# Mutations at the interface of a nanobody with a DUF2087 protein

The surface covered by the nanobody combined nonpolar helical side chains with acidic residues on nearby loops and helices. It belonged to a DUF2087 domain-containing protein from the Terrabacteria group. All structures and binding effects described here were computed, not measured.

Target sequence: MVWAPRGSESGSSSGSTDGAIGEPLQQALERRDKVLRAFLGDDGRLTAIPAKRAKRLVVLDLIARVFEPGERYPELEVNALLRAFHNDVAALRRYLVDEGFLDRAEGVYWRTGGSVDL

Starting nanobody: EVQVVESGGGLVQPGGSLRLSCAASGFTPGEPGPLTAWYRQAPGNQHERVAIISKNGDIFYRDSVKGRFTISRDNAKNTGYLQMNSLKSEDTAVYYCATLGLRRNRIPGLNYYWGQGTQVTVSS

The two are predicted to dock like this:
Amino acid sequence: MVWAPRGSESGSSSGSTDGAIGEPLQQALERRDKVLRAFLGDDGRLTAIPAKRAKRLVVLDLIARVFEPGERYPELEVNALLRAFHNDVAALRRYLVDEGFLDRAEGVYWRTGGSVDL
Amino acid sequence: EVQVVESGGGLVQPGGSLRLSCAASGFTPGEPGPLTAWYRQAPGNQHERVAIISKNGDIFYRDSVKGRFTISRDNAKNTGYLQMNSLKSEDTAVYYCATLGLRRNRIPGLNYYWGQGTQVTVSS
């Protein structure tokens, strides 16, 4: 059997929640799906980086899944991965770091937040 | 359903070459996933990323293979390739292709899909 990558491991807790006030899971998933339909093309690229933070967090959480928890990524690799989603990779990098999905030191990035598959 | 199948592994002498293929199916014809990655795992070691290529042609190689390995993809066939030249004994591993796929309607749909792997053995 093919081993699974760390980003597909089961049993992990969800990453950042969509709110601290206990919104029902079904409504949160519907809101997430609405945002993803609005901002992802059929090819998996963003039509735009959402201007509203609540919508942007949904998109960033999806993109963060590319980064396997426990792995380290040099900035050039981060750029290549992020360019699959949008040409403004510098903006995506900054948002992912500022919102706590990634952290970085000395040009090396690693996953610090966001959801994982169950 | 997306499926990924690796092929092209084998036994070669040091300095030899192999070309690995990664055939992905279950995507819409002519619309490959946004990202293809090659990983490898030797016995007793953690897996490691070897190379990535996006549908747009953005590429990254790990340092130990840069200059010796060439990743490419044929978007029309949704097939990725890893040309491995100047092979060394430390390249011995099972090589896995991972392709990133988008699903839009049930569970978050941006996941890697993995093949079963193809063995590469470099031995004198």

Residues were numbered sequentially along each chain, not by an antibody scheme. Each variant was made from the running best and compared with it.

## S54D and F60Y

With S54D and F60Y swapped into CDR2, the nanobody was predicted to bind far more weakly. S54 had grazed target A80 and A84, while F60 had rested on target P74, L76 and E77. The variant could not be placed reliably, so no new contacts explained the loss, and the starting design was retained.

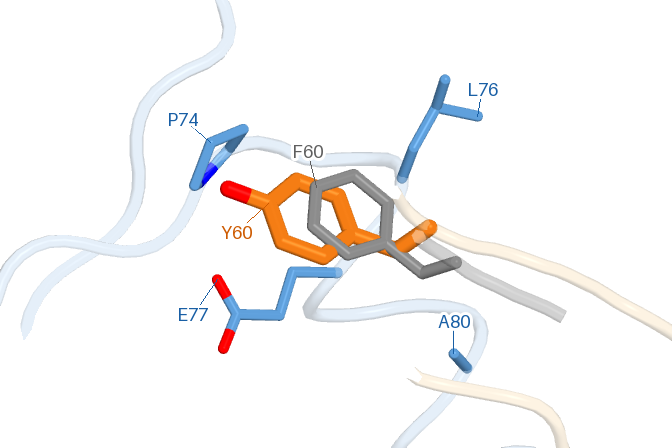
F60Y is shown with the old side chain gray, the new one orange, and target P74, L76, E77 and A80 blue. Here and below, any dashes link polar atoms that lie close in one sampled model; the text counts only contacts that most of the models share.

## P34N and F60N

After P34N and F60N, the predicted affinity was lower, and both were dropped. In CDR1, N34 turned a faint contact with target D43 into a hydrogen bond to its backbone. N60, however, kept only target E77, and binder H47 lost its hydrogen bond to target E68. Losing aromatic packing on target P74 and L76 may have outweighed the new bond.

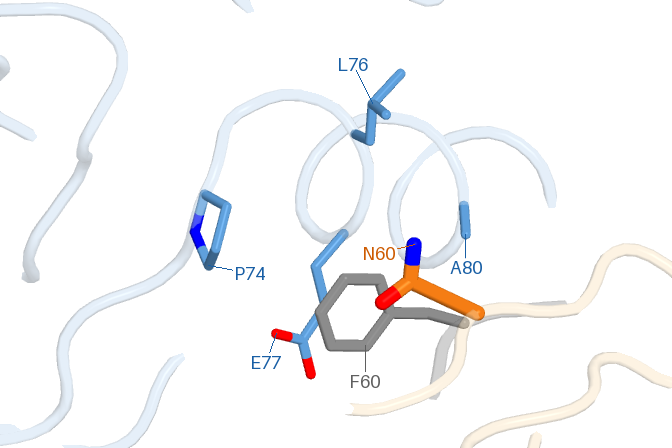
F60N is shown beside target P74, L76, E77 and A80.

## S54N and F60Y

For S54N with F60Y, the computed consequence for complex formation was a large gain, making this the running best. N54 hydrogen-bonded to the backbone of target A80 and packed against A84, both of which serine had only brushed. Y60 preserved the ring's three partners, although binder H47 lost its bond to target E68.

This variant differed from the first only at position 54, so asparagine was strongly favored over aspartate. Its amide can donate a hydrogen bond to a backbone carbonyl, which a carboxylate cannot, and this plausibly explained the gap. The contribution of F60Y was not isolated.

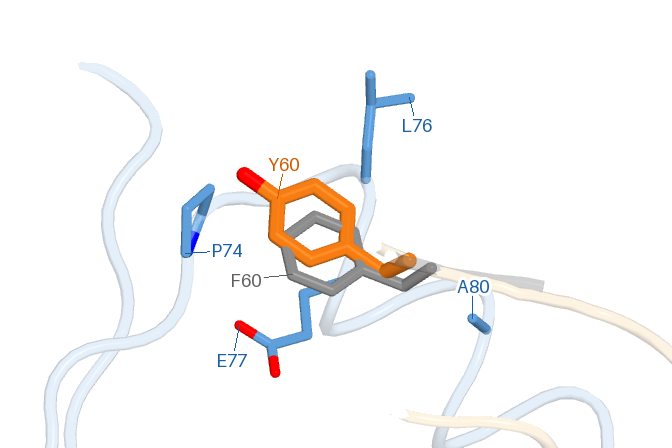
F60Y is shown against target P74, L76, E77 and A80.

## I107L and N111G

In the case of I107L and N111G in CDR3, modelled binding suffered, and neither was kept. L107 lay against target D33 as isoleucine had, but G111 gave up the hydrogen bond to target D117. That loss, or the flexibility of glycine, may have been responsible, although leucine could not be excluded.

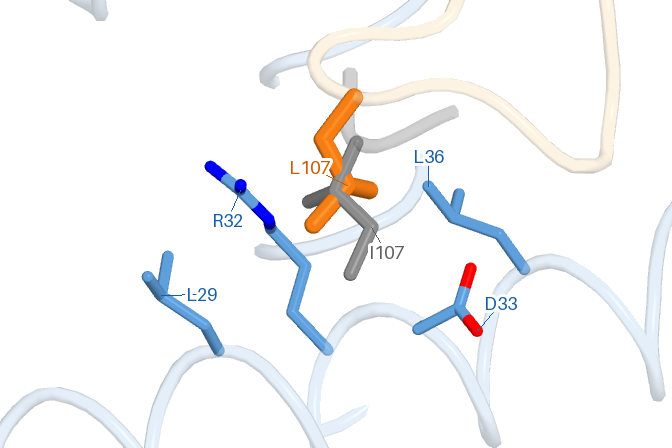
I107L is shown near target L29, R32, D33 and L36.

## E31H and G109I

The E31H and G109I variant was predicted to bind about on par with the running best and was not adopted. In CDR1, H31 packed against target D42 and bonded to its backbone, where glutamate had made little contact. I109 remained marginal, like glycine. Binder R104 meanwhile lost its bond to the backbone of target L40, perhaps offsetting the new contacts.

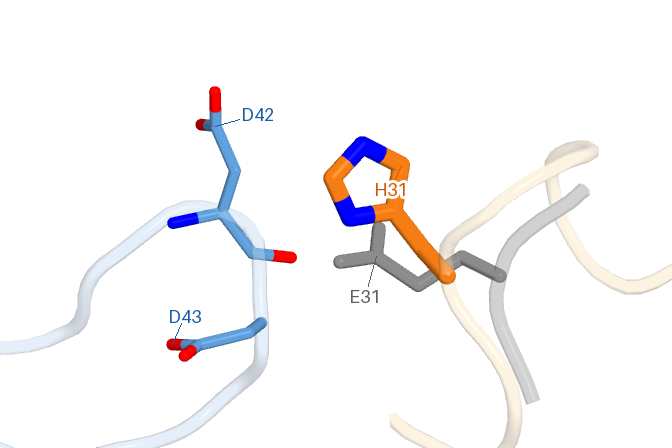
E31H is shown beside target D42 and D43.

## R104L

What R104L did was boost predicted binding, and it was carried forward. The CDR3 arginine had formed a salt bridge with target D42 and a hydrogen bond to the backbone of L40. Leucine instead packed against L40, with a backbone hydrogen bond to target R37. Nonpolar packing apparently served better here than an ion pair, which carries a desolvation cost.

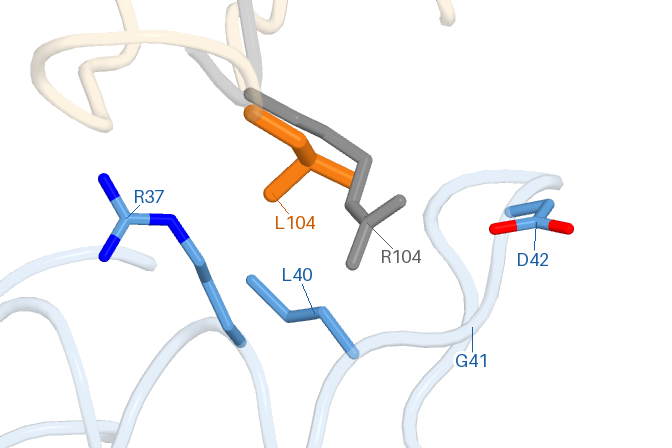
R104L is shown with target R37, L40, G41 and D42.

## K55Y and Y113R

Introducing K55Y and Y113R gave a weaker predicted binder, which was set aside. Y55 exchanged lysine's bond to the backbone of target D43 for a bond to R45 and packing on R45 and A84. R113 lost the tyrosine's contacts with target E9 and G11. The nanobody also shifted, shedding framework contacts with target W3 and E71, so the cost may have been spread across the interface.

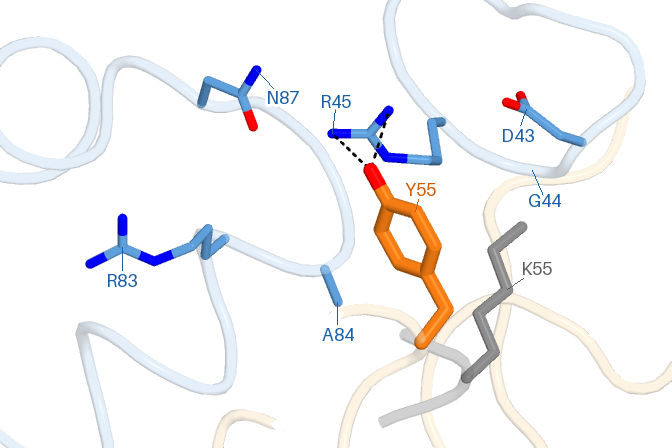
K55Y is shown among target D43, G44, R45, R83, A84 and N87.

## Y112I and Y113F

After Y112I and Y113F, the computed affinity was far lower, and the pair was rejected. Y112 had bonded to the backbone of target V66 and packed against V66 and E68, while Y113 had rested on target E9 and G11. Neither replacement held a lasting contact, suggesting that one or both tyrosines anchored this end of CDR3.

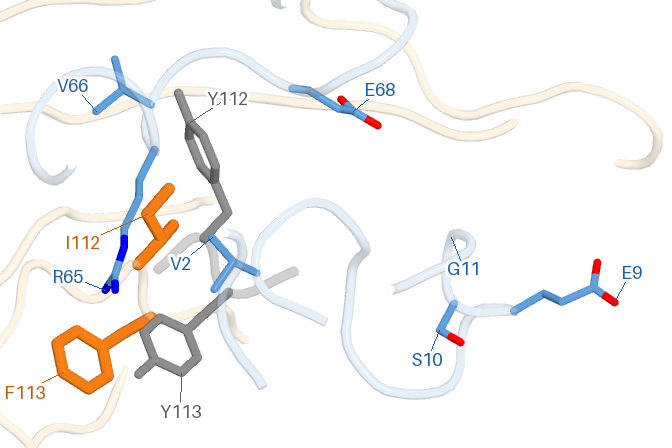
Y112I and Y113F are shown with target residues including E9, G11, V66 and E68.

## L104E

The predicted consequence of L104E for complex formation was a large loss, so leucine stayed. Glutamate kept neither the packing on target L40 nor the backbone bond to R37, and the nanobody shifted. A carboxylate was probably ill suited to a site between the target's nonpolar L40 and acidic D42.

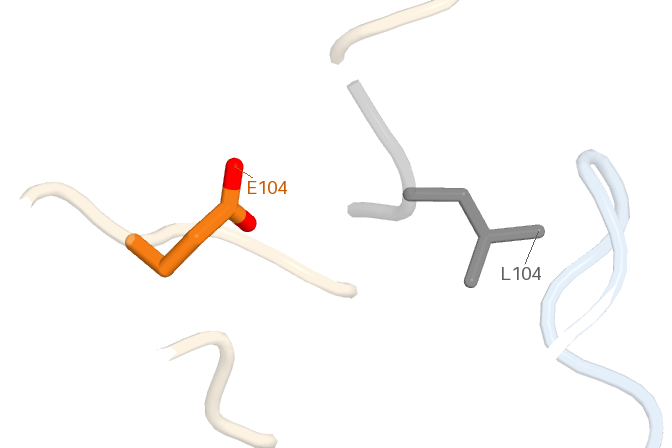
L104E is shown with the old binder superimposed on the new pose.

## L102H and I107V

As for L102H and I107V, modelled binding suffered severely, and both were discarded. L102 had lain against target G44, whereas histidine found no stable partner. Position 107 touched the target only lightly before and after. The polar replacement at 102 seemed the likelier cause, but it was not tested alone, and framework contacts also changed.

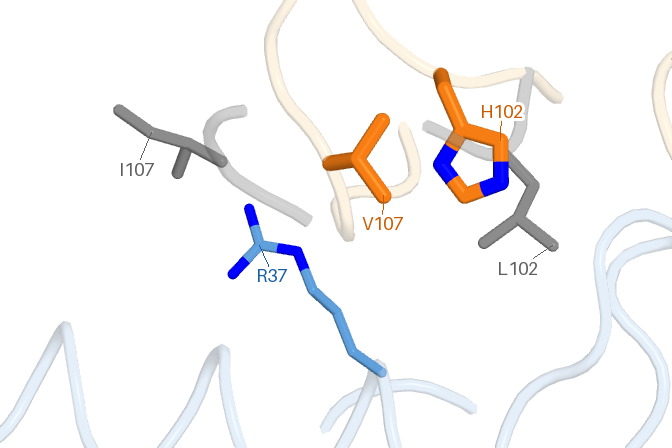
L102H and I107V are shown with target R37, the old binder overlaid on the new pose.

## L35F and L104V

The L35F and L104V variant was expected to bind far more loosely than the running best and was not kept. In CDR1, F35 retained target L81 and also reached V66. V104 packed on target L40 and D42 but lacked the backbone bond to R37. Crowding by the ring or a poorer fit of the β-branched valine was possible, though the contacts did not clearly explain so large a loss.

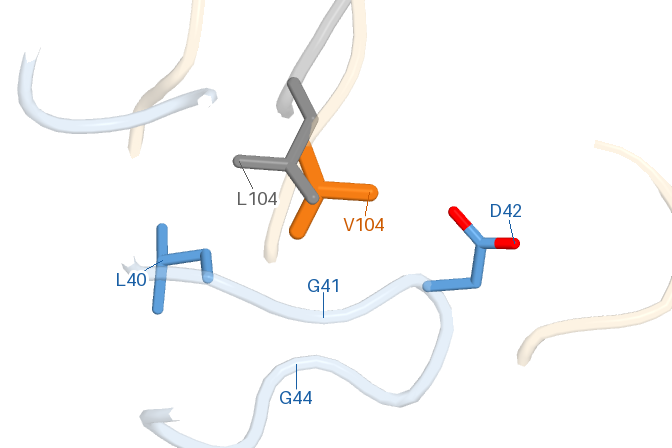
L104V is shown with target L40, G41, D42 and G44.

## I107Y

I107Y essentially left predicted binding as it was, and isoleucine remained. Both side chains merely skimmed the target around D33, so added aromatic bulk apparently found nothing to grip.

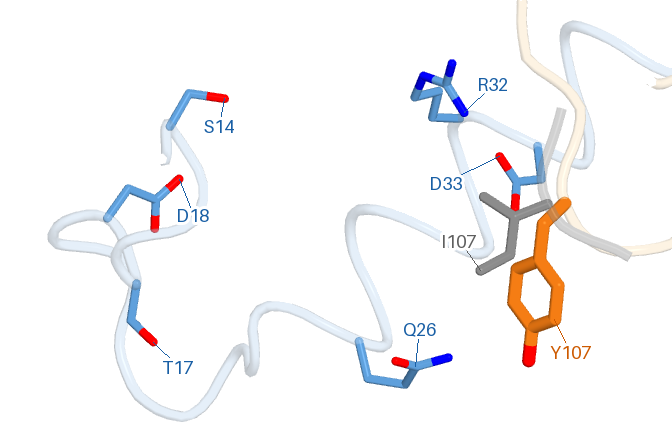
I107Y is shown near target residues including Q26, R32 and D33.

## I107R and P108I

With I107R and P108I swapped in, the nanobody became a stronger predicted binder and the new running best. R107 replaced glancing contacts with packing on target L29 and D33 and a salt bridge to D33, despite the like charge of target R32 nearby. I108 extended proline's packing on target D33 and L36 to R37 and L62, and made backbone hydrogen bonds to R32 and D33. Binder P34 also gained contact with target F85.

Replacing proline frees a backbone NH and relaxes the loop's geometry, which may have helped CDR3 settle against the helix. Neither mutation could be credited alone.

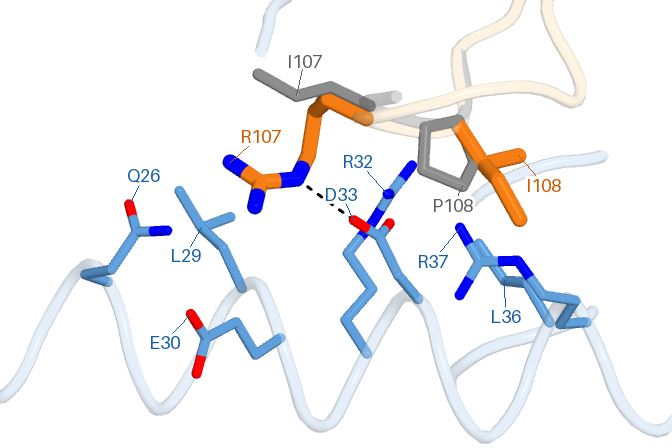
I107R and P108I are shown with target residues including L29, R32, D33, L36 and R37.

## N111R

After N111R, the predicted affinity was about the same, and the running best stood. Arginine packed against target D117, which asparagine had by then only grazed, and binder L110 gained a backbone bond to it. Contacts so near the target's presumably mobile C-terminus may have been worth little.

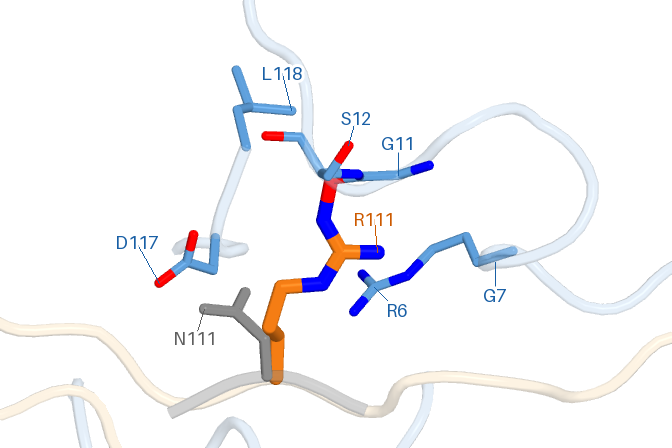
N111R is shown near target residues including D117 and L118, the old binder overlaid on the new pose.

## Y112W

Y112W made no appreciable difference to computed complex formation and was not retained. Tryptophan kept the hydrogen bond to the backbone of target V66 and the packing on E68, though not that on V66. Together with the earlier Y112I pair, this suggested a preference for an aromatic hydrogen-bond donor.

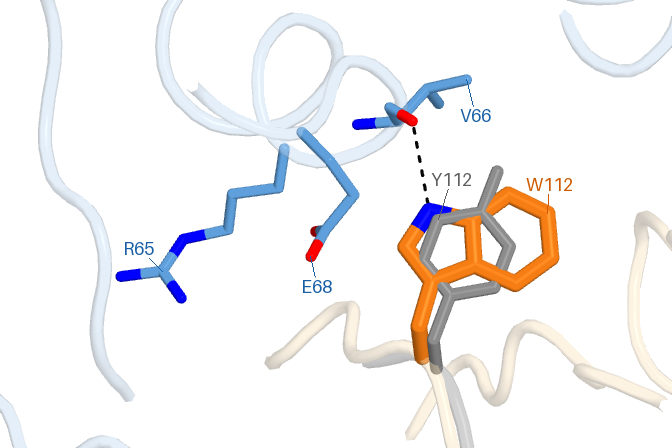
Y112W is shown beside target R65, V66 and E68.

## P34V

With P34V, modelled binding was essentially unaffected, and proline was kept. Both residues packed against target F85, so either compact nonpolar side chain appeared sufficient.

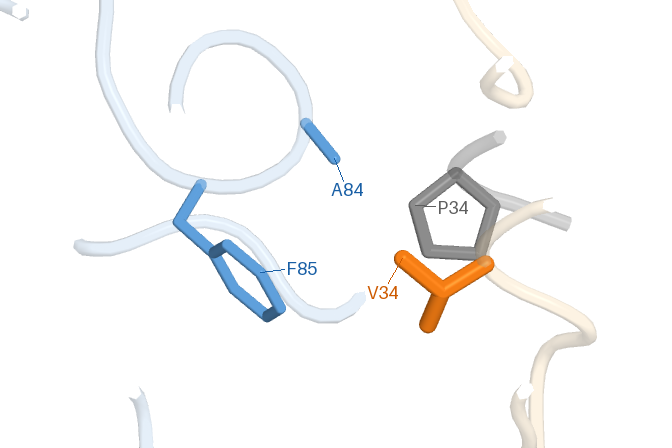
P34V is shown beside target A84 and F85.

## S54N, F60Y, R104L, I107R and P108I combined

The best design overall carried these five mutations and was predicted to bind far better than the starting nanobody, with a confidently modelled interface.

Final nanobody: EVQVVESGGGLVQPGGSLRLSCAASGFTPGEPGPLTAWYRQAPGNQHERVAIINKNGDIYYRDSVKGRFTISRDNAKNTGYLQMNSLKSEDTAVYYCATLGLRLNRRIGLNYYWGQGTQVTVSS

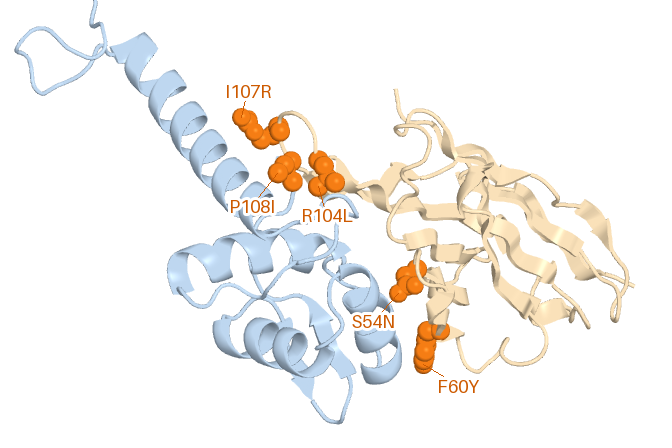
The final complex is shown with the target pale blue, the binder pale orange and the mutated side chains as orange spheres.

In CDR2, the predictions favored a neutral hydrogen-bond donor at 54, facing the backbone of target A80, and an aromatic ring at 60, over target P74, L76 and E77. Unmutated binder residues supplied salt bridges, from R49 to target E71 and E77 and from D58 to target R83.

In CDR3, they favored leucines at 102 and 104 against target G44 and L40, a cationic 107 together with an aliphatic 108 around target D33, and tyrosine or tryptophan at 112 beside target V66 and E68. They argued most clearly against acidic residues at binder positions 54 and 104. On the less certain evidence of paired mutations, they also disfavored removing the rings at 60 and 112, placing a polar residue at 102, or enlarging 35 while shortening 104.